The starting design was a 71-residue helical minibinder set against the strands of a YbjN domain-containing protein from the TACK group. All structures and outcomes here were computed, and none was measured.

Target: MLSEDLVKKVKDILDGMNVRYEEGKVKDATFLISLWRTDKWDELEIDIVISPGNLVVLFSTLPVSSEGRENWLLNKNWDYNFAHFATDISGNVIVVSNIRGEDVSEELMRLSLASIIRAADDLKEAIEEESGNTIR

Starting binder: MSSEDRGDFEAVLNILSKRNSPTLLQMIFGMVEDDEEKEELLELMKEYMKDNPRLKRAVDHIESEFESERR

Predicted complex (target, then binder):
């Protein structure tokens, strides 16, 4: 599938889901940047990168350091069928879902987004519980 | 880098400067293979992210890794 066709397909799916996003393009890659309100996050950014290599990467970079919770993050990765925790160069926790372009469908996009949101909410809840315990 | 590429990078960096995704900066930097183009992109990143502390820190990390790999 040509990159332009894949970009259109992803955008059509998001439009059908009433998802708002900003679009940027560089080096034949397309970036779609969306903001979500979830149970635990007033504003959760989910970014979608559509590359010429027929790959769609969905991810959310969380304002949470991975330091000191590595085992928790690894164990939680059993809980999410279509996403996983990772880290970026700065040590931020990210939640990532990868879809091959030829596999993109509304159903898979929904599953990936739901997994990202659930993982992000679970981490926020865990942090809130730690804060309560740490305070007393 | 070409003037067209520079314009595209500036447009994306302007959008990102108003967000909080250090990971996108890392991904964008990784899309460039040429070291001279990477140097030009890094200077643009510094300019666009100077007023966003979290993204500025990400740019500093990217610069540190880039310099380390070239030595």
């Amino acid at each position: 599938m040509l990159s332009e066709d894949l970009v259109k397909k992803v955008k059509d799916i998001l439009d059908g889901m009433n998802v708002r996003y900003e679009e940027g393009k560089v080096k034949d890659a397309t970036f779609l940047i969306s903001l979500w309100r979830t149970d635990k996050w007033d504003e959760l950014e989910i970014d979608i990168v559509i590359s010429p290599g027929n790959l769609v990467v969905l991810f959310s970079t969380l304002p949470v350091s991975s330091e000191g919770r590595e085992n928790w993050l690894l164990n939680k990765n059993w809980d999410y069928n279509f996403a996983h925790f990772a880290t970026d160069i700065s040590g931020n926790v990210i939640v990532v879902s990868n879809i091959r372009g030829e596999d993109v469908s509304e159903e898979l996009m929904r599953l990936s987004l739901a997994s990202i949101i659930r993982a992000a909410d679970d981490l926020k809840e865990a942090i809130e519980e730690e804060s309560g315990n740490t305070i007393r | 880098m070409s003037s067209e590429d520079r314009g595209d990078f500036e447009a994306v960096l302007n959008i990102l400067s108003k967000r909080n995704s250090p990971t996108l900066l890392q991904m964008i930097f990784g899309m460039v293979e040429d070291d001279e183009e990477k140097e030009e992109l890094l200077e643009l990143m510094k300019e666009y992210m100077k007023d966003n502390p979290r993204l500025k820190r990400a740019v500093d990390h990217i610069e540190s890794e880039f310099e380390s790999e070239r030595r």

Binder helix 1 ran along target residues 22 to 27, and R19 in the following loop paired with target E22. Helix 2 covered a largely hydrophobic patch including target F31, V49 and F59, while its T23 hydrogen-bonded to target T61 and D88. Helix 3 offered E37 to target K27, and helix 4 rested on the target's I89 and S90 loop. Every mutation below was in the binder, and each mutant was compared with the current lead, initially this design.

The way I read the prediction, N20Q was a non-event for binding. The longer amide lost the loop's hydrogen bond to the backbone-contacting partner, target E45, while binder R54 gained one to target N92, perhaps compensating. The starting design remained the lead.

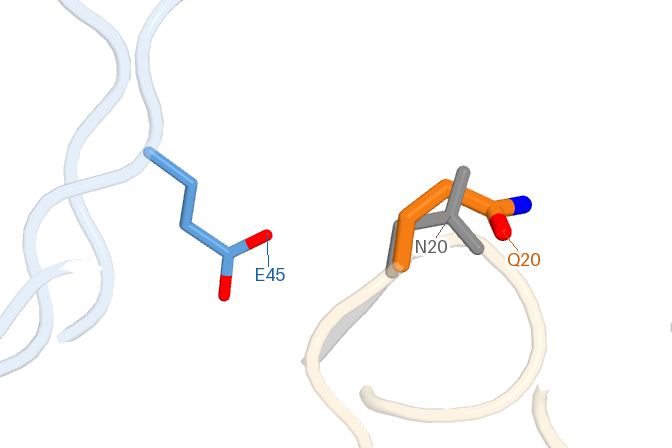
N20Q beside target E45, with the old side chain gray, the new one orange and target residues blue. In every panel, a dashed line is a polar contact in that particular model; some don't hold up in repeat predictions, and the text doesn't count them.

Predicted binding under A58G was improved, making this mutant the current lead. Both alanine and glycine only grazed the target loop around S90. Elsewhere, binder S21 gained a hydrogen bond to target T61 as binder P22 left it. Removing the methyl may have let the binder settle differently.

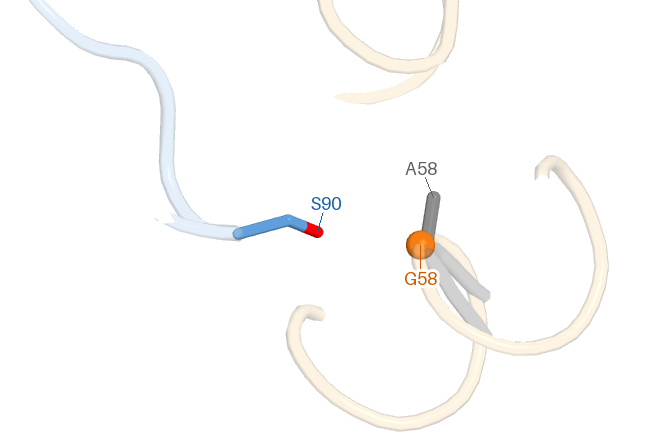
A58G near target S90.

After M31F+R54F, the predicted affinity was higher, and both mutations were carried forward. In helix 2, the new ring gave up methionine's contact with target F31 but reached target V49 and S51. In helix 4, phenylalanine lay against target P63 and N92, where arginine had hardly made contact. Either ring could have helped by burying more surface.

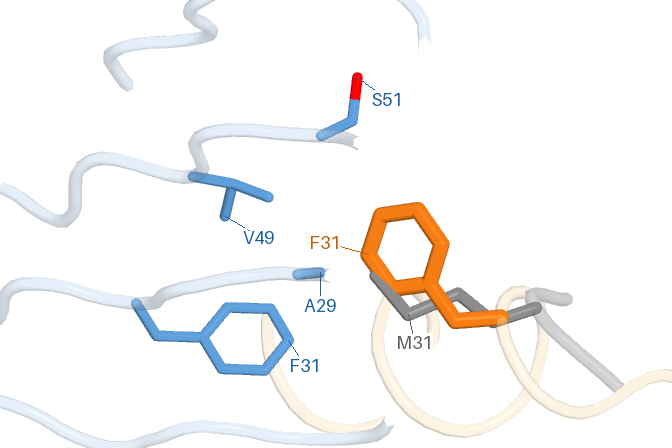
M31F among target A29, F31, V49 and S51.

Here L16V+I62E sharply lowered modelled binding and was discarded. Position 16 still just brushed target I33, while glutamate lost isoleucine's faint contact with target I89. The binder loop also lost hydrogen bonds to target E45 and D47, so these peripheral changes may have disturbed its seating.

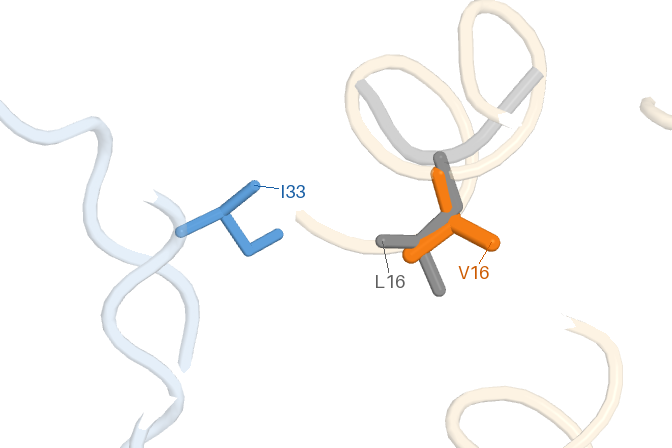
L16V beside target I33.

In the models, F9E+M27L+E37W+I62T appeared to compromise binding severely, leaving no reliable placement of the binder. In the current lead, which stood, F9 covered target V26, M27 lay on target V49, V57 and F59, E37 paired with target K27, and I62 skimmed target I89. The damage could not be assigned to any one change.

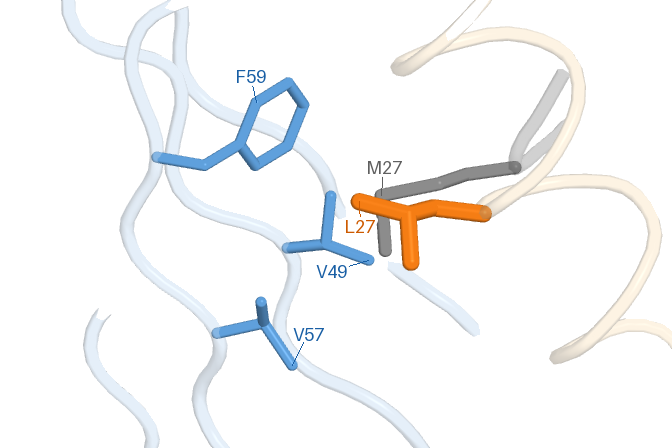
M27L with target V49, V57 and F59.

As I read the model, S21H+T23N was a large loss for binding, and it was dropped. Histidine traded serine's hydrogen bonds to target D47 and T61 for one to target E45. Asparagine lost threonine's bonds to target T61 and D88 and its packing against target I94. Threonine's hydroxyl and methyl plausibly suited this mixed polar and hydrophobic site.

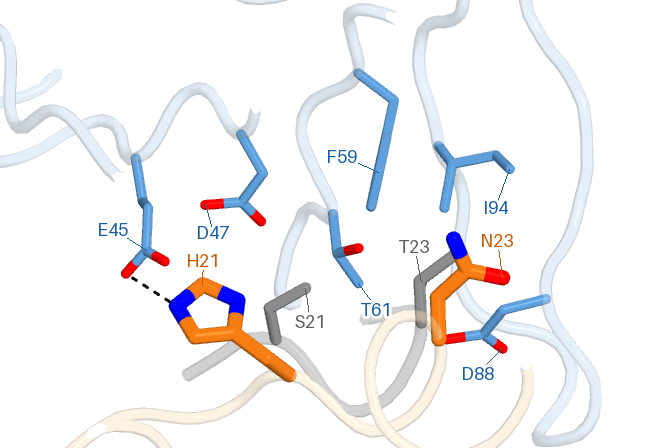
T23N and S21H with target E45, D47, F59, T61, D88 and I94.

Computed binding under R19G+H61D was preserved, and the current lead stayed. Glycine gave up the salt bridge to target E22 and the packing on target I33 and L35, suggesting that arginine was dispensable. Aspartate reproduced histidine's contacts, including the hydrogen bond to target S90.

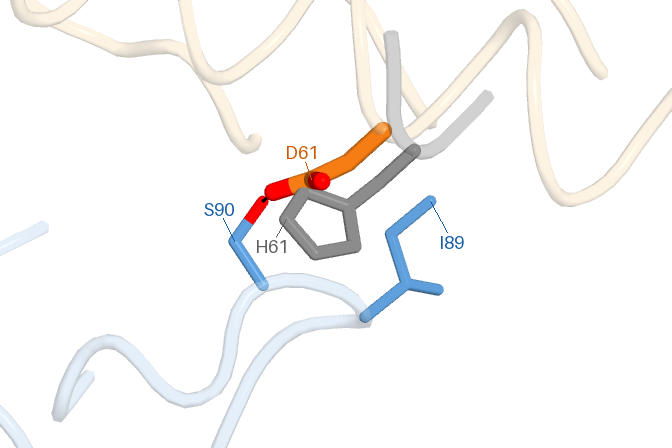
H61D beside target I89 and S90.

After D8E+I15F+F31M+I62Q, the expected affinity was far lower, so none was kept. Binder E8 reached the backbone of target K27, and F15 spread onto target E23 and I33, but methionine lost the ring's contacts with target V49 and S51. Position 62 still scarcely met the target. New contacts did not guarantee a better fit.

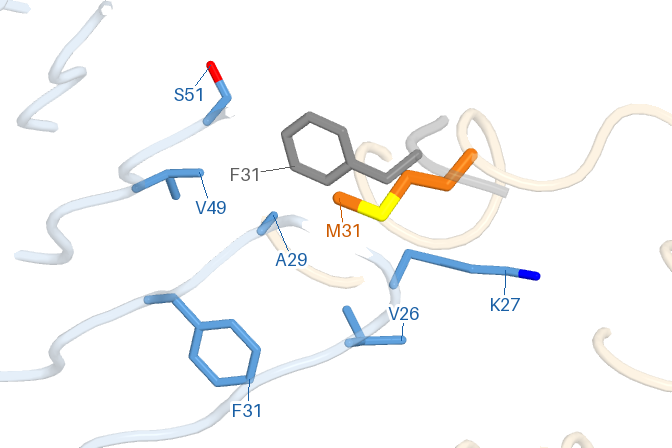
F31M with target V26, K27, A29, F31, V49 and S51.

Here F31L kept predicted binding steady, without displacing the current lead. Leucine left target V49 and S51 and sat against target K27 and A29, while binder helix 1 regained contacts. An aromatic ring was apparently not essential at this position.

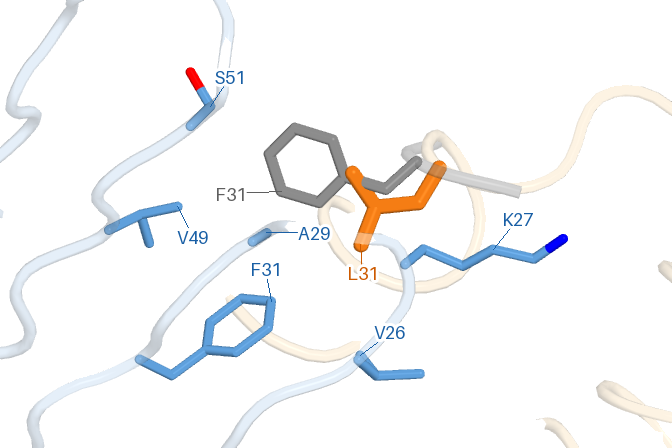
F31L with target V26, K27, A29, F31, V49 and S51.

By the calculation, F54Y+I62V appeared to compromise binding and was set aside. Tyrosine kept target N92 but lost target P63, and valine no longer reached target I89. Binder R57 also lost its hydrogen bond to the backbone of target S90. Either mutation might have loosened helix 4.

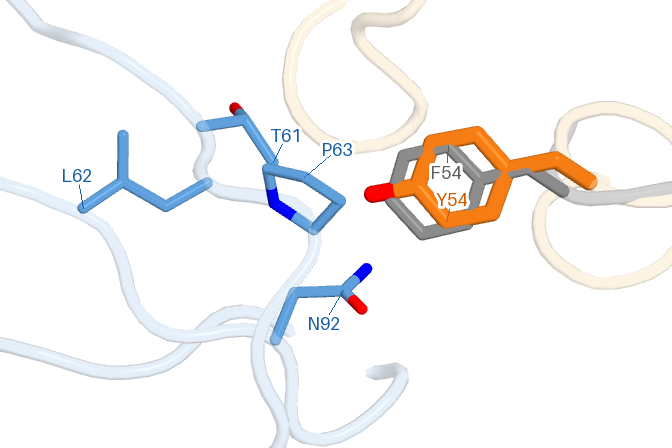
F54Y with target T61, L62, P63 and N92.

The way I see the prediction, I15Y was a heavy loss for binding, and isoleucine stayed. Tyrosine kept contact with target E22 and added target I33, while binder R19 lost its salt bridge. Since that bridge had seemed dispensable, awkward aromatic bulk was a likelier cause, consistent with the earlier mutant containing I15F.

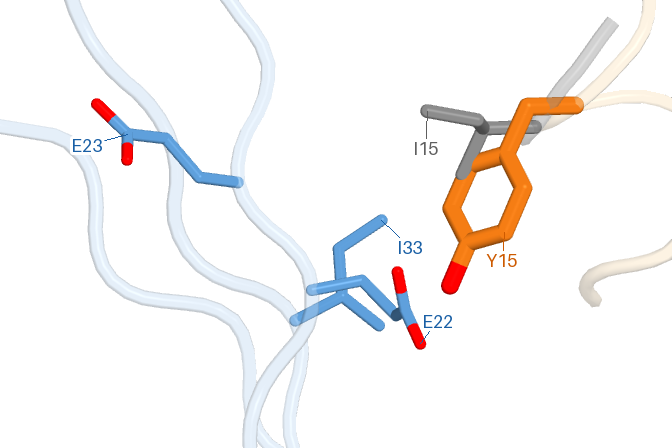
I15Y with target E22, E23 and I33.

Modelled binding under T23W+F54W was badly impaired, and both were rejected. Binder W23 reached target V96 but lost the hydrogen bonds to target T61 and D88, as asparagine had. Binder W54, like tyrosine, lost target P63. Both sites seemed to reward a particular fit over sheer size.

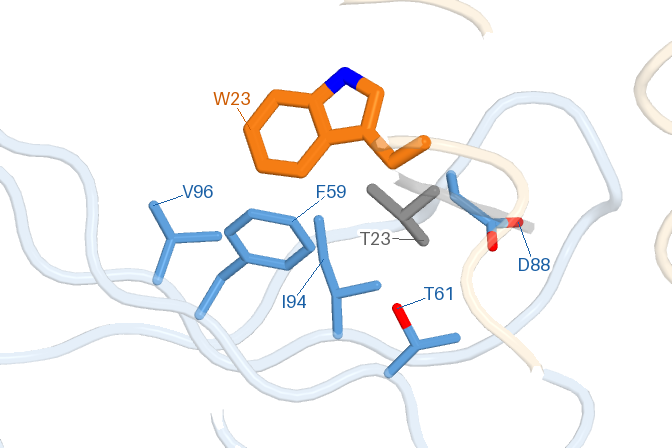
T23W with target F59, T61, D88, I94 and V96.

After L24A+H61D, the computed affinity was higher, and this became the current lead. Alanine kept only target F59, giving up target F31, I33 and D47, but binder M27 now reached target F31 and binder I15 reached target I33. Aspartate retained the bond to target S90. Because H61D had appeared in a neutral mutant, relief of crowding at position 24 was a plausible, though unisolated, cause.

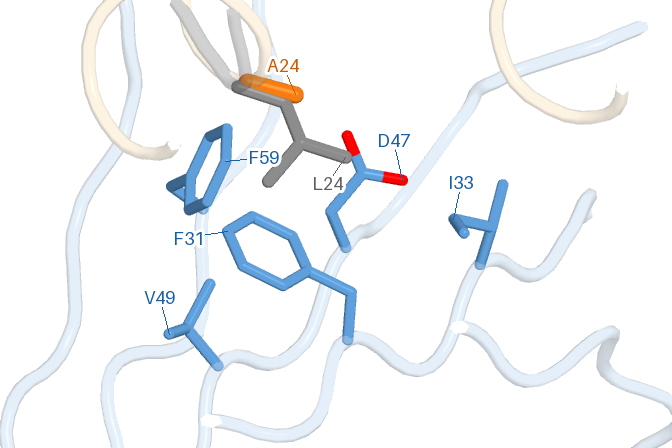
L24A with target F31, I33, D47, V49 and F59.

Here D5F+D8Y+R19L+Q26R greatly lowered predicted binding, and the model could not place the binder with confidence. The mutant, which was abandoned, replaced the salt-bridge partners of target K27 and E22, put a ring near target K25, and removed the glutamine bonded to target D88 and I89. Which change mattered most was unresolved.

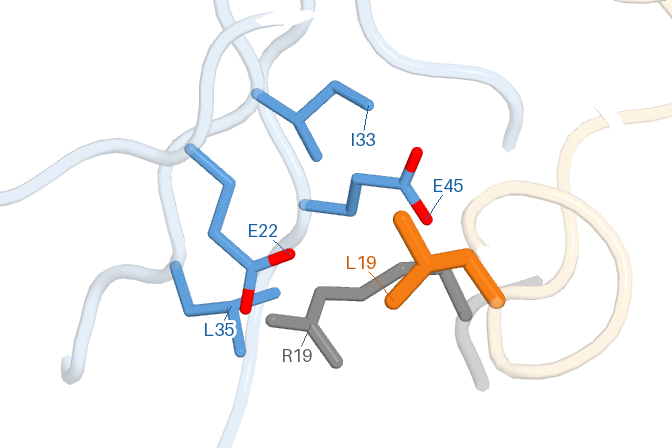
R19L with target E22, I33, L35 and E45.

In the models, F9V+V12L+Q26E+I28V appeared to boost binding, and all four entered the current lead. Leucine extended position 12 from target G24 onto target V26 and F31, while the smaller valines kept their predecessors' contacts. Binder E26 held the backbone bond to target I89 but brought a negative charge near target D88. Better hydrophobic packing may have outweighed that repulsion.

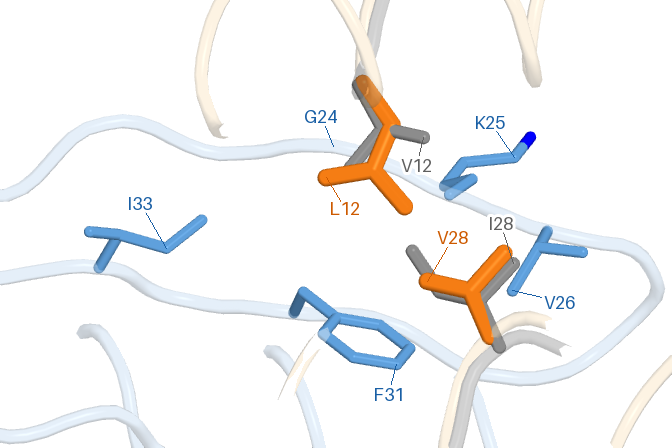
V12L and I28V with target G24, K25, V26, F31 and I33.

As I read the model, L12K+S21G was a major loss for binding, with no dependable bound arrangement, and it went no further. Lysine put a charge where leucine had covered target V26 and F31, and glycine removed the hydroxyl bonded to target T61. Either could have been costly.

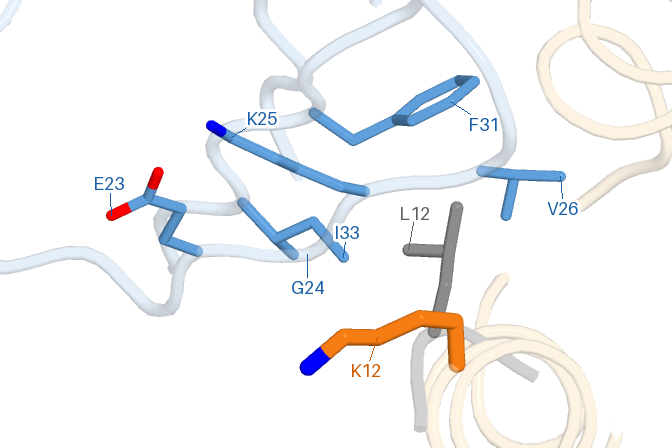
L12K with target E23, G24, K25, V26, F31 and I33.

Expected binding under D5E+D61E was preserved, leaving the current lead in place. Binder E5 maintained the salt bridge to target K27. Binder E61 still touched target S90 but lost its hydrogen bond and the contact with target I89. These acidic positions seemed tolerant of extra length.

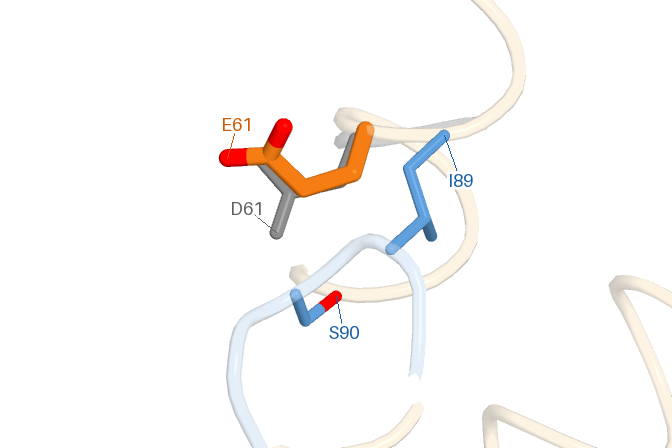
D61E beside target I89 and S90.

After R19G+N20T+R57K+S64E, the predicted affinity was about the same, and none was adopted. Losing arginine's contacts at position 19 was again tolerated. Threonine kept the backbone hydrogen bond to target E45, while binder K57 only skimmed target S90 and position 64 stayed clear of the target.

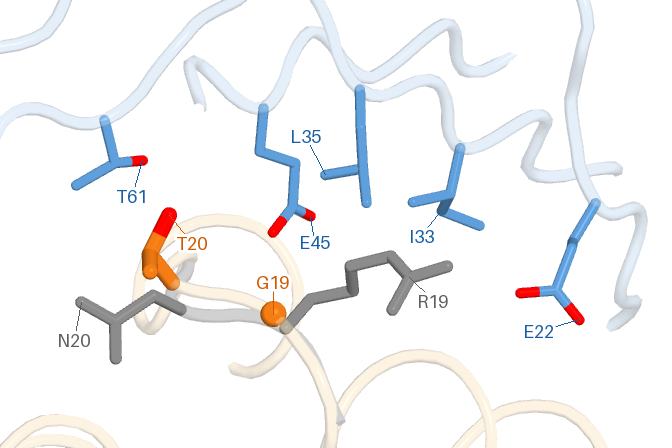
R19G and N20T with target E22, I33, L35, E45 and T61.

Here D8E+V9I+K18R+M27A kept modelled binding steady and was not taken up. Position 8 loosened from target K25, and position 9 stayed on target V26. Alanine kept target F31 but lost target V49 and F59, while binder R18 gained a salt bridge to target E22. Gains and losses may have cancelled.

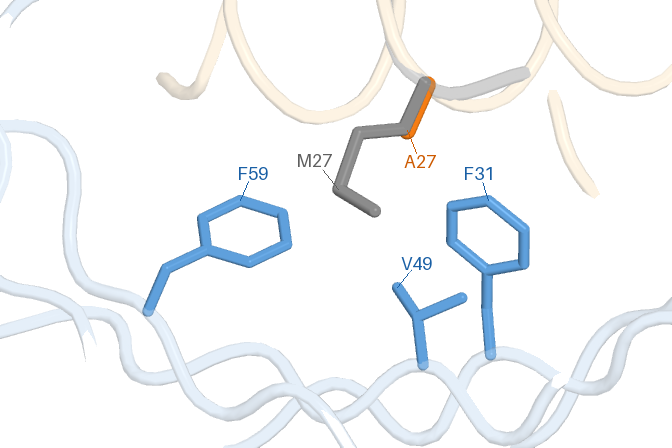
M27A with target F31, V49 and F59.

The best design overall was therefore the lead carrying F9V+V12L+L24A+Q26E+I28V+M31F+R54F+A58G+H61D. It was predicted to bind far better than the start, with a confidently modelled interface.

Final binder: MSSEDRGDVEALLNILSKRNSPTALEMVFGFVEDDEEKEELLELMKEYMKDNPFLKRGVDDIESEFESERR

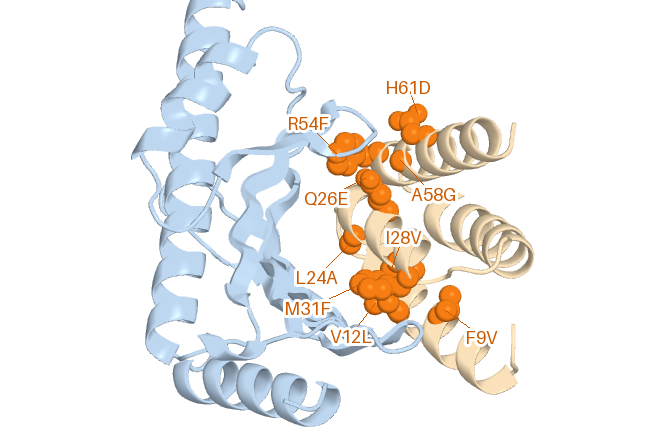
The whole final complex, with the target pale blue, the binder pale orange and side chains that differ from the start as orange spheres.

For this target, the predictions favored well-fitted hydrophobic side chains across the strands: leucine at binder position 12 and valine at 28 over target V26 and F31, alanine at 24 against target F59, and phenylalanine or leucine at 31 beside target A29. They favored small hydroxyl-bearing residues at the polar patch, with binder S21 bonding to target T61 and binder T23 to target T61 and D88. In helix 4, they favored phenylalanine at 54 against target P63 and N92, and glycine at 58. The binder's R19 salt bridge and the length of the acids at 5 and 61 seemed to matter less.

The clearest thing to avoid was aromatic bulk at binder position 15. Replacing S21 or T23, enlarging F54, putting a charge at 12 or changing I62 also accompanied predicted losses, although always alongside other mutations.